# Fitting a minibinder to a long loop on 2'-5' RNA ligase

A proline, set just after a pair of glutamates, stands out on a long surface loop of the 2'-5' RNA ligase from Micrococcales. Our binder, a three-helix protein of 66 residues, starts out lying along that loop.

Target sequence: MRSYAVVALFDPLEINATISRSEWPAHVTLASNFTAASTLDRLLDLVTQAAAAAEPLNVRFGEQALFGPNHDVRVRLVDSEQAVGVHIRLADLLESLPGFAAEEPAYWREVYRPHLTLGPSVTAAEGDRETANSVAVVEILGSDAKVLALLRLRGAR

Starting binder: MFEELKKVLKGSNGEELLKAYEKVENFKKQIAAEDPDIPEDSPLVKAMKKAYKEYAKAAVKYYKAQ

Predicted structure:
Amino acid sequence: MRSYAVVALFDPLEINATISRSEWPAHVTLASNFTAASTLDRLLDLVTQAAAAAEPLNVRFGEQALFGPNHDVRVRLVDSEQAVGVHIRLADLLESLPGFAAEEPAYWREVYRPHLTLGPSVTAAEGDRETANSVAVVEILGSDAKVLALLRLRGAR
Amino acid sequence: MFEELKKVLKGSNGEELLKAYEKVENFKKQIAAEDPDIPEDSPLVKAMKKAYKEYAKAAVKYYKAQ
Repeated sequence: MRSYAVVALFDPLEINATISRSEWPAHVTLASNFTAASTLDRLLDLVTQAAAAAEPLNVRFGEQALFGPNHDVRVRLVDSEQAVGVHIRLADLLESLPGFAAEEPAYWREVYRPHLTLGPSVTAAEGDRETANSVAVVEILGSDAKVLALLRLRGAR
Repeated sequence: MFEELKKVLKGSNGEELLKAYEKVENFKKQIAAEDPDIPEDSPLVKAMKKAYKEYAKAAVKYYKAQ
């Protein structure tokens, strides 16, 4: 069964780019790793619906935290009500798919906390502000991730 | 992912979470053996949705106990 994620990007990536997960550019996850048996076209339709009315995501970088089942993944929390809104719409739509399962459901819906994963090539200072202008749908391929689609955030107006 | 969960899960809440995860994984295998266009209202898809909700509840319960 194929595995996916949906992420907001500060800088666009190329469709079909395959990048090591440790070398991914700065991003905010909107829907963490999940499986589904759906066709790609149906998946993309649902993601497009969830993002259709969204403005570009204005984020403020907050405190660090430790995530993951071992509490060992360093993240920078982000303030963005827009990201929370998109996540809830994604959850509502994606959870209808055959074979849907989030890998870490304890971080979904009311428990979702938008964040940026820190790493050697990804840093963000507390108090900094950035705008994410696009959403990517990616396939998780072991240690790599492949960009399946890129959606520009335009807003309803 | 499953092997990492086994290493960190502790206690009866951890055992409950692992059982729920295995049930979801078993349904995933059954759905993967079907046509990609399996209907949402099929009994197998409904059964997996129920198993996933139980897994999600067990995950939240486990993380709250940490």

The structures and outcomes here are computed rather than measured, with binding predicted from how a model scores the interface. Each trial makes one or more swaps in the running best, the top design so far, and is compared with it. Swaps always refer to binder positions.

## Around the target's Pro98 and Gly99

Trial 1. What does M48L do in helix 3?

Prediction: it underperforms the starting design in silico and is dropped. The binder's Met48 rests against the target's Gly99, whereas with leucine the model cannot place the binder reliably. Glycine leaves its backbone exposed, and a flexible methionine may settle against it more easily than a shorter, branched leucine.

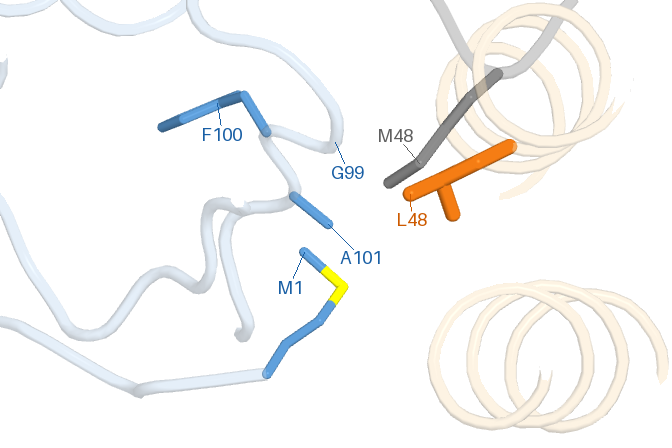
The M48L swap near the target's Gly99 and Phe100, with the old side chain gray, the new one orange and target residues blue. Throughout, dashed lines are the polar contacts of just the one model drawn; the discussion ignores those that don't recur across predictions.

Trial 2. How does I31M fare in helix 2?

Prediction: it scores above the starting design and becomes the running best. The binder's Ile31 touches the target's Met1 and Gly99. Methionine keeps both and reaches Pro98, although the binder's Ile38 loses touch with that proline. The longer side chain may suit the nonpolar ring in this version of the binder.

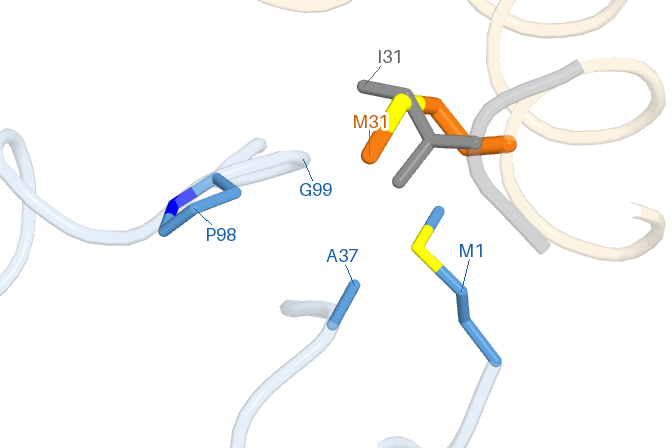
I31M beside the target's Met1, Pro98 and Gly99.

## The binder's ends and its inner faces

Trial 3. What comes of M1S, at the binder's N-terminus?

Prediction: the variant outperforms the running best and is carried forward. The binder's Met1 lies against the target's Glu103 and Glu104, while serine makes no lasting contact. Removing a greasy side chain from beside charged carboxylates may be worth more than the packing it supplied.

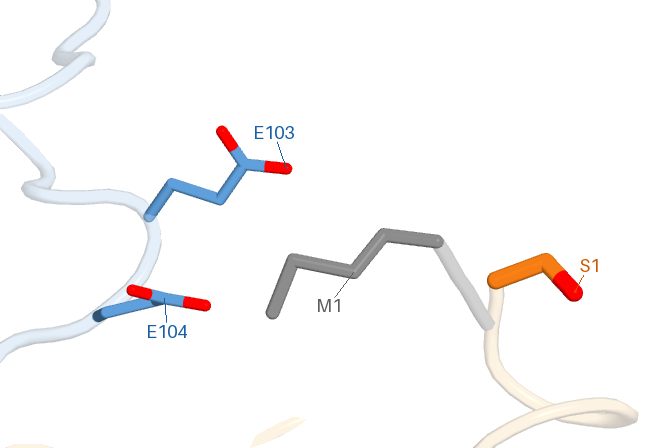
M1S with the target's Glu103 and Glu104.

Trial 4. How does helix 2 respond to K28T?

Prediction: the design scores far below the running best, so lysine stays. The binder's Lys28 leans on the target's Met1, and the threonine variant has no dependable docked structure. Threonine probably lacks the reach of lysine's long hydrocarbon stem, and its branching is also less favorable in a helix.

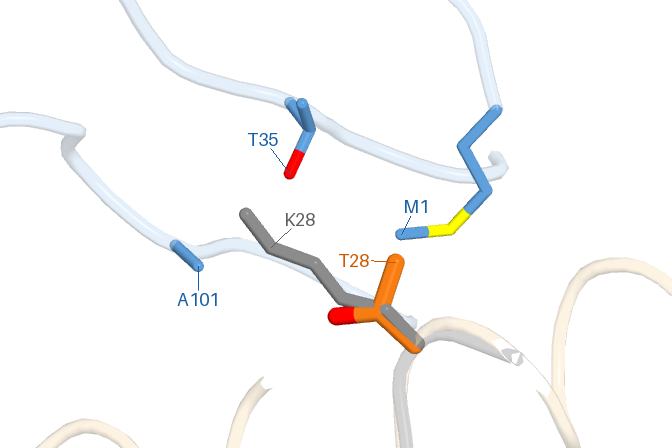
K28T, overlaid on the earlier design's pose, near the target's Met1, Thr35 and Ala101.

Trial 5. What is the effect of Y63F, late in helix 3?

Prediction: it underperforms in silico and is set aside. Either ring packs against the target's Ala106. Farther off, the binder's Met31 leaves the target's Gly99, and its Lys49 loses a hydrogen bond to the backbone of the target's Ser96. Removing the hydroxyl may shift the whole binder a little.

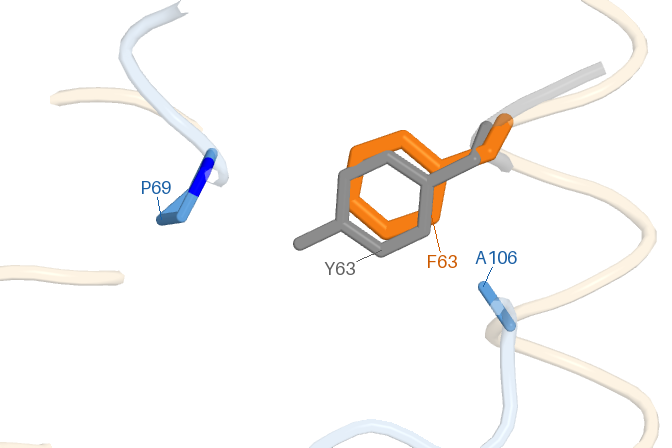
Y63F next to the target's Pro69 and Ala106.

Trial 6. And Y52L, in the middle of helix 3?

Prediction: this one falls far below the running best and is discarded. The binder's Tyr52 spreads across the target's Phe100, Ala101, Ala102 and Pro105. With leucine, the model finds no convincing binding mode. Leucine offers neither a broad ring nor a polar group for the loop's backbone, which may explain the drop.

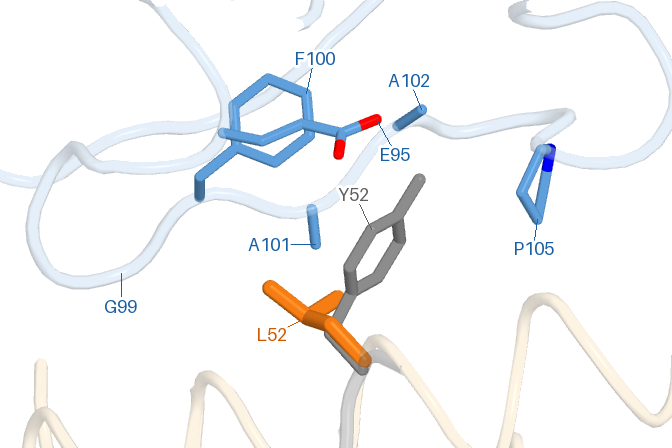
Y52L, overlaid on the earlier design's pose, with the target's Phe100, Ala101, Ala102 and Pro105.

## Edges of the site and the central stretch

Trial 7. What happens with D37E, in the loop between helices 2 and 3?

Prediction: it scores level with the running best and is not kept. Both acids only graze the target's Thr39, though the binder's Ile38 regains the target's Pro98. Lengthening a peripheral side chain without changing its charge seems to matter little.

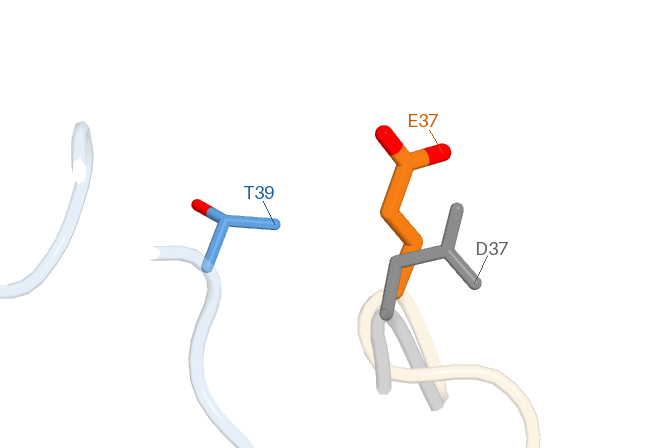
D37E near the target's Thr39.

Trial 8. How does K28R/A32V do in helix 2?

Prediction: the pair scores below the running best, and neither swap is retained. Arginine packs on the target's Met1 as lysine does, and valine, like alanine, just brushes it. These contacts do not explain the decline, and either swap could be responsible.

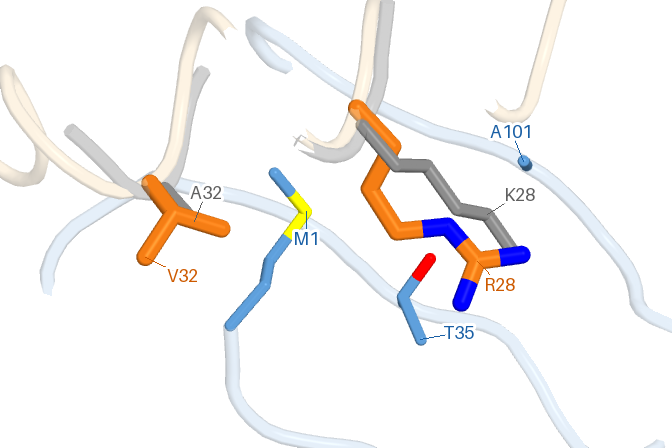
K28R/A32V with the target's Met1, Thr35 and Ala101.

Trial 9. What follows from L5W/D37E/Y52N/Y63F, spread across the binder?

Prediction: the combination outperforms the running best in silico, and all four swaps go forward.

In helix 1, the binder's Leu5 has no steady partner. Tryptophan there covers the target's Gly68, Pro69, Pro105, Ala106 and Tyr107 and hydrogen-bonds to its Glu104. An indole suits such a spot, pairing a wide nonpolar face with an NH donor. The binder's Asn52 gives up most of tyrosine's packing but stays against the target's Phe100 and hydrogen-bonds to its backbone. The binder's Phe63 adds the target's Pro105 to Ala106, and its Glu37 settles on the target's Thr39.

The N-terminus joins in too. The backbone of the binder's Ser1 bonds to the target's Glu104, while its Phe2 pairs backbone to backbone with the target's Glu103 and packs on Pro105. In exchange, the binder's Lys49 and Tyr55 lose hydrogen bonds to the target's backbone, and its Ala56 leaves the target's Pro105.

Trp5 is a tempting explanation, since Y63F alone scores lower and D37E alone makes no difference. But neither L5W nor Y52N is tested separately, so the credit belongs to the set.

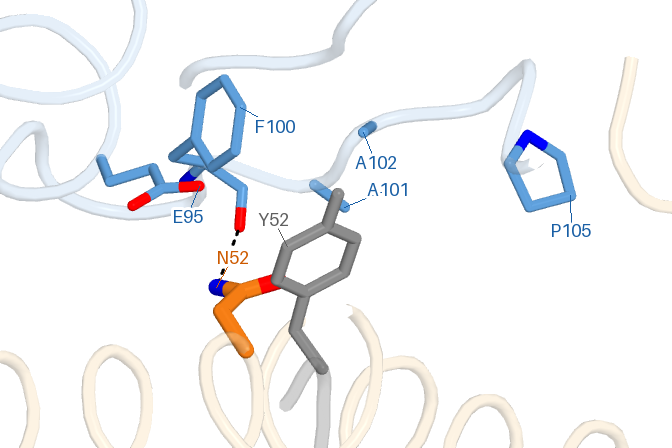
Y52N with the target's Phe100, Ala101, Ala102 and Pro105.

Trial 10. Where does E40Q, in the loop before helix 3, leave the design?

Prediction: below the running best, so glutamate remains. The binder's Glu40 forms a salt bridge with the target's Arg42 and packs on Pro98. Neutral glutamine trades both for a hydrogen bond to the backbone of the target's Ser96. The binder's Lys49 now merely touches that serine instead of bonding to it, and its Val45 comes off the proline. Losing the charge pair is a likely cause.

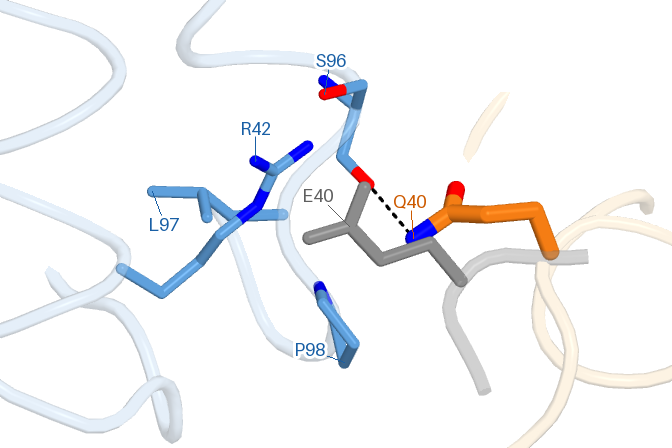
E40Q among the target's Arg42, Ser96 and Pro98.

Trial 11. What does M31I/A56S bring to helices 2 and 3?

Prediction: it scores above the running best and takes its place. Back at binder position 31, isoleucine touches the target's Pro98 and Gly99 just as methionine does. The binder's Ser56 skims the target's Arg109 and Glu110, where alanine has no steady contact. Meanwhile the binder's Lys28 and Pro36 lose the target's Ala101 and Ser38, respectively. Serine may suit the charged surroundings, or isoleucine may fit the remodelled interface, but this trial cannot separate the two.

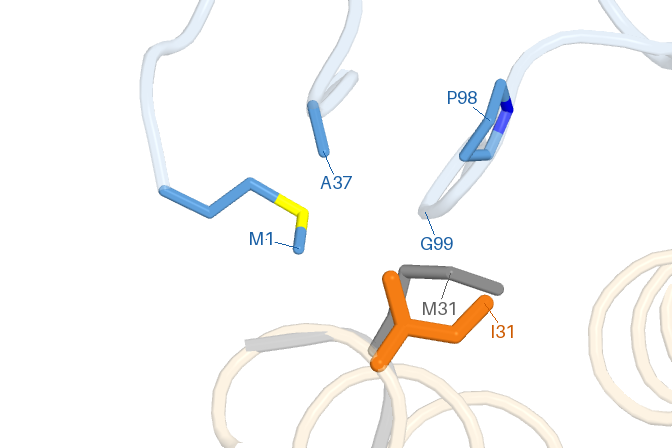
M31I beside the target's Pro98 and Gly99.

## The Pro69 loop and the length of helix 3

Trial 12. How does V8H/V60T perform, in helices 1 and 3?

Prediction: it matches the running best in silico and is not adopted. The binder's His8 keeps valine's packing on the target's Pro69, bonds to that proline's backbone, and both touches and bonds to Asn70. At binder position 60, threonine meets the target's Glu110 as valine does. The new hydrogen bonds may only replace ones these groups would make with water.

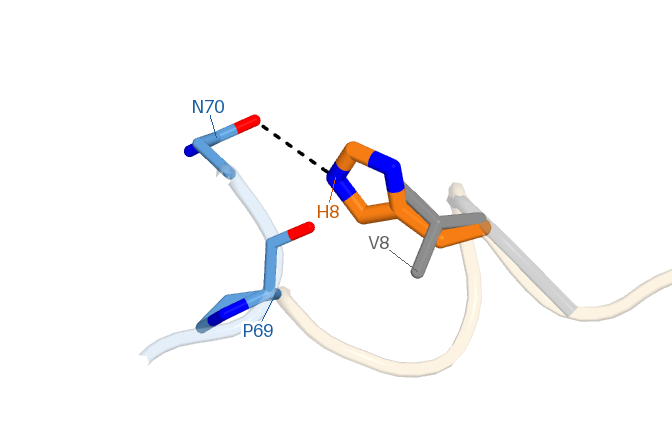
V8H with the target's Pro69 and Asn70.

Trial 13. What about F2Q/A32G/K49Y/K64R, touching all three helices?

Prediction: the variant underperforms by a wide margin and is dropped. No trustworthy complex emerges, so only the old contacts are known. The binder's Phe2 engages the target's Glu103 and Pro105, and its Ala32 grazes the target's Met1. Its Lys49 bonds to the target's Ser96, and its Lys64 lies on the target's Glu110 and Val111. Disturbing these could hurt, as could putting glycine in a helix, but no single swap can be blamed.

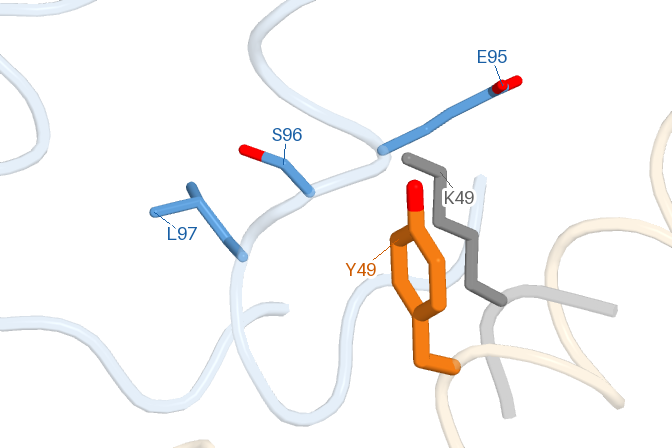
K49Y near the target's Glu95, Ser96 and Leu97.

Trial 14. What does K49H do on its own in helix 3?

Prediction: it scores far below the running best, and lysine is kept. The binder's Lys49 hydrogen-bonds to the target's Ser96, while the histidine variant cannot be docked with confidence. Shorter and mostly uncharged, histidine may fail to reach the serine or to complement the target's nearby Glu95.

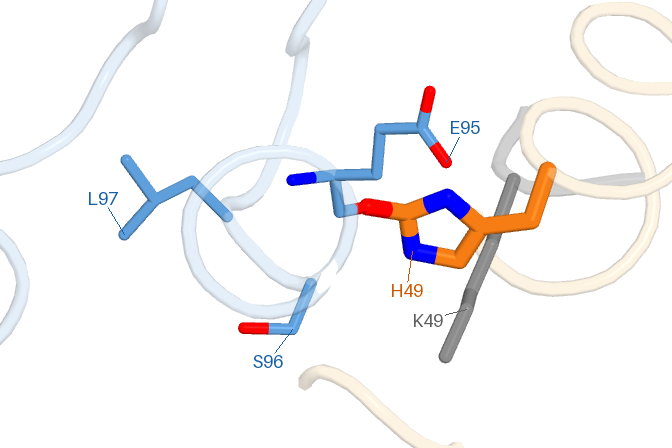
K49H near the target's Glu95, Ser96 and Leu97.

Trial 15. How does V60N fare, farther along helix 3?

Prediction: it ties with the running best, which stays as it is. Asparagine keeps valine's contact with the target's Glu110 and adds Val111. The binder's Lys64 leaves that valine and gains a salt bridge with the glutamate. The rearrangement looks like an even trade.

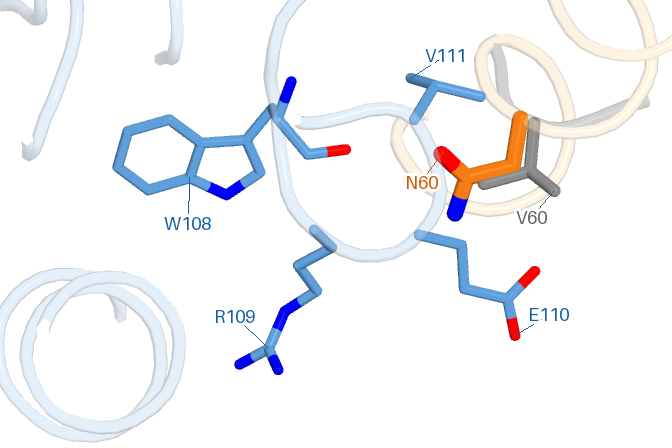
V60N with the target's Glu110 and Val111.

Trial 16. What is the result of V8H/P36D, in helix 1 and the loop after helix 2?

Prediction: the score is essentially unchanged, and the pair is left behind. The binder's His8 again retains packing on the target's Pro69 and adds a hydrogen bond to Asn70. The binder's Pro36 hardly meets the target's Ala37, and aspartate makes no steady contact. The binder's Ile38 also slips off the target's Pro98. Both swapped positions appear tolerant.

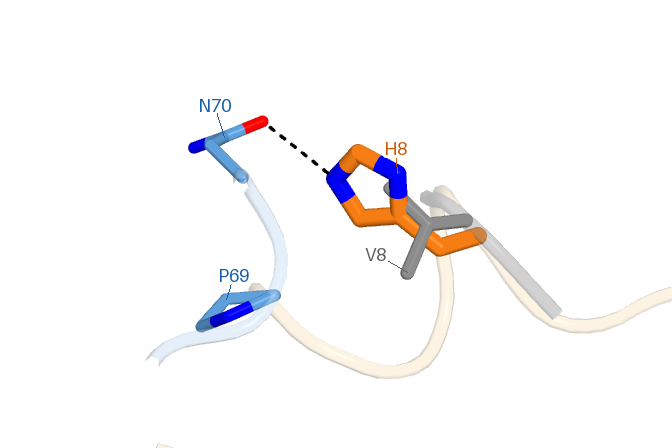
V8H beside the target's Pro69 and Asn70.

## The C-terminal tip and the Pro98 patch

Trial 17. What happens with K64A, near the binder's C-terminus?

Prediction: it underperforms badly in silico and is not kept. The binder's Lys64 lies across the target's Glu110 and Val111, and with alanine the binder's placement becomes uncertain. Lysine probably suits this pair by offering a nonpolar stem to the valine and a positive charge near the glutamate. Alanine has neither the reach nor the charge.

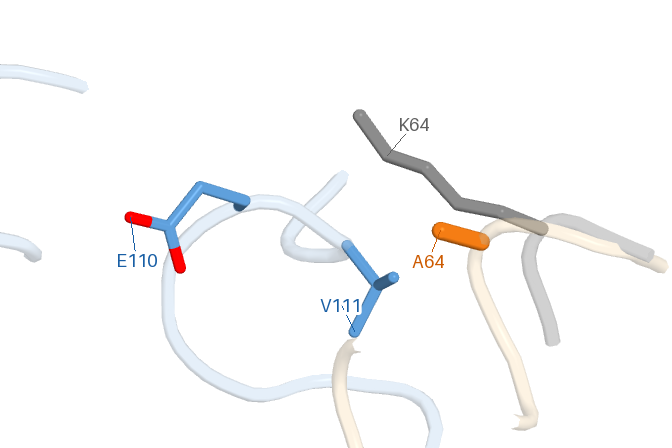
K64A with the target's Glu110 and Val111.

Trial 18. How does I31L/K64H do, in helices 2 and 3?

Prediction: it scores below the running best and is discarded. The binder's Leu31 holds the target's Pro98 but loses Gly99, and its His64 holds the target's Val111 but loses Glu110. The binder's Lys28, Glu40 and Met48 also lose packing, on the target's Thr35, Pro98 and Phe100 respectively, while its Asn52 picks up that phenylalanine. The interface seems to loosen, though either swap could be the cause.

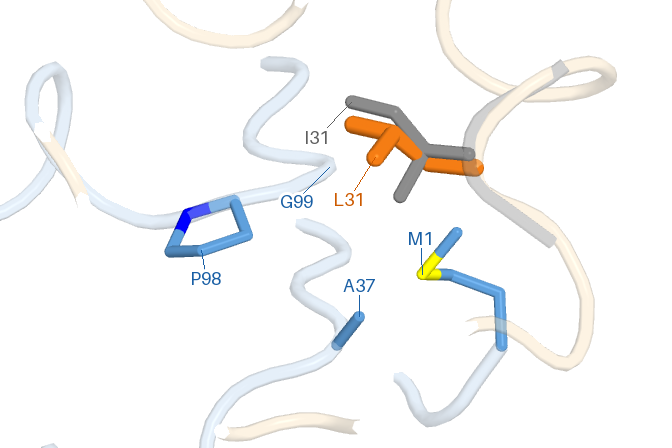
I31L near the target's Pro98 and Gly99.

Trial 19. What comes of I38M, in the loop between helices 2 and 3?

Prediction: it performs on a par with the running best, so isoleucine stays. The binder's Ile38 packs on the target's Pro98, which methionine only brushes. The binder's Lys28 switches from packing on the target's Thr35 to hydrogen-bonding with it, and its Ile31 leaves the target's Gly99. Close packing from position 38 appears dispensable.

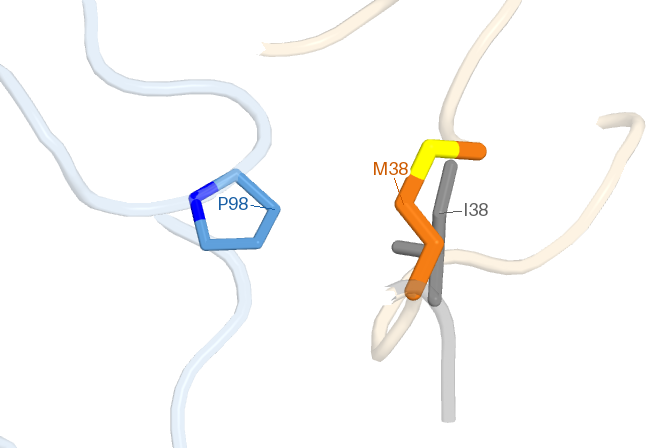
I38M beside the target's Pro98.

## What this target wants

The best design overall comes from trial 11. It scores far above the start in silico, with a confidently predicted interface, and carries M1S/L5W/D37E/Y52N/A56S/Y63F. Position 31 has returned to isoleucine.

Final binder: SFEEWKKVLKGSNGEELLKAYEKVENFKKQIAAEDPEIPEDSPLVKAMKKANKEYSKAAVKYFKAQ

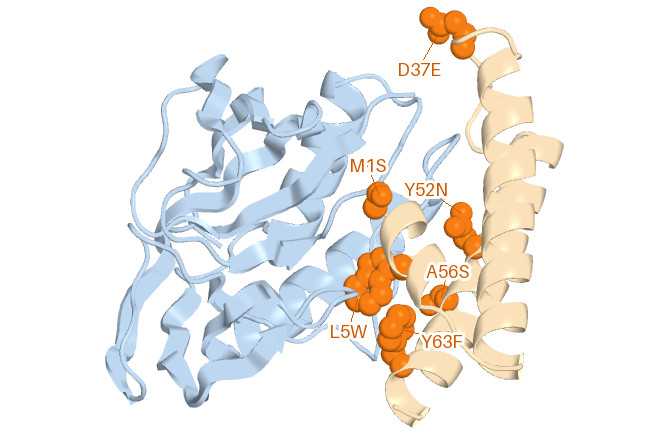
The final complex, with the target pale blue, the binder pale orange and side chains that differ from the start as orange spheres.

The predictions favor a binder that covers the nonpolar parts of the target's long loop and hydrogen-bonds to its exposed backbone. In the best model, the binder's Phe2, Trp5, Tyr55, Ala59 and Phe63 gather around the target's Pro105. Binder position 52 works with tyrosine at first, and with asparagine in the company of Trp5, Glu37 and Phe63. The target's Pro98 and Gly99 take nonpolar side chains: isoleucine or methionine at binder position 31, valine at 45 and methionine at 48.

Around that center, the predictions favor charged side chains with reach. The binder's Lys28 packs on the target's Met1 and Thr35 and forms a salt bridge with Glu103. Its Glu40 pairs with the target's Arg42, its Lys49 bonds to the target's Ser96, and its Lys64 spans the target's Glu110 and Val111. At the binder's N-terminus, small polar serine is preferred to methionine.

The changes to avoid, on these predictions, are shortening those lysines, neutralizing Glu40, and putting leucine at binder position 48 or 52. Binder positions 8, 36, 37, 38 and 60 tolerate the swaps tried, and extra polar contacts at these margins bring no predicted gain in binding.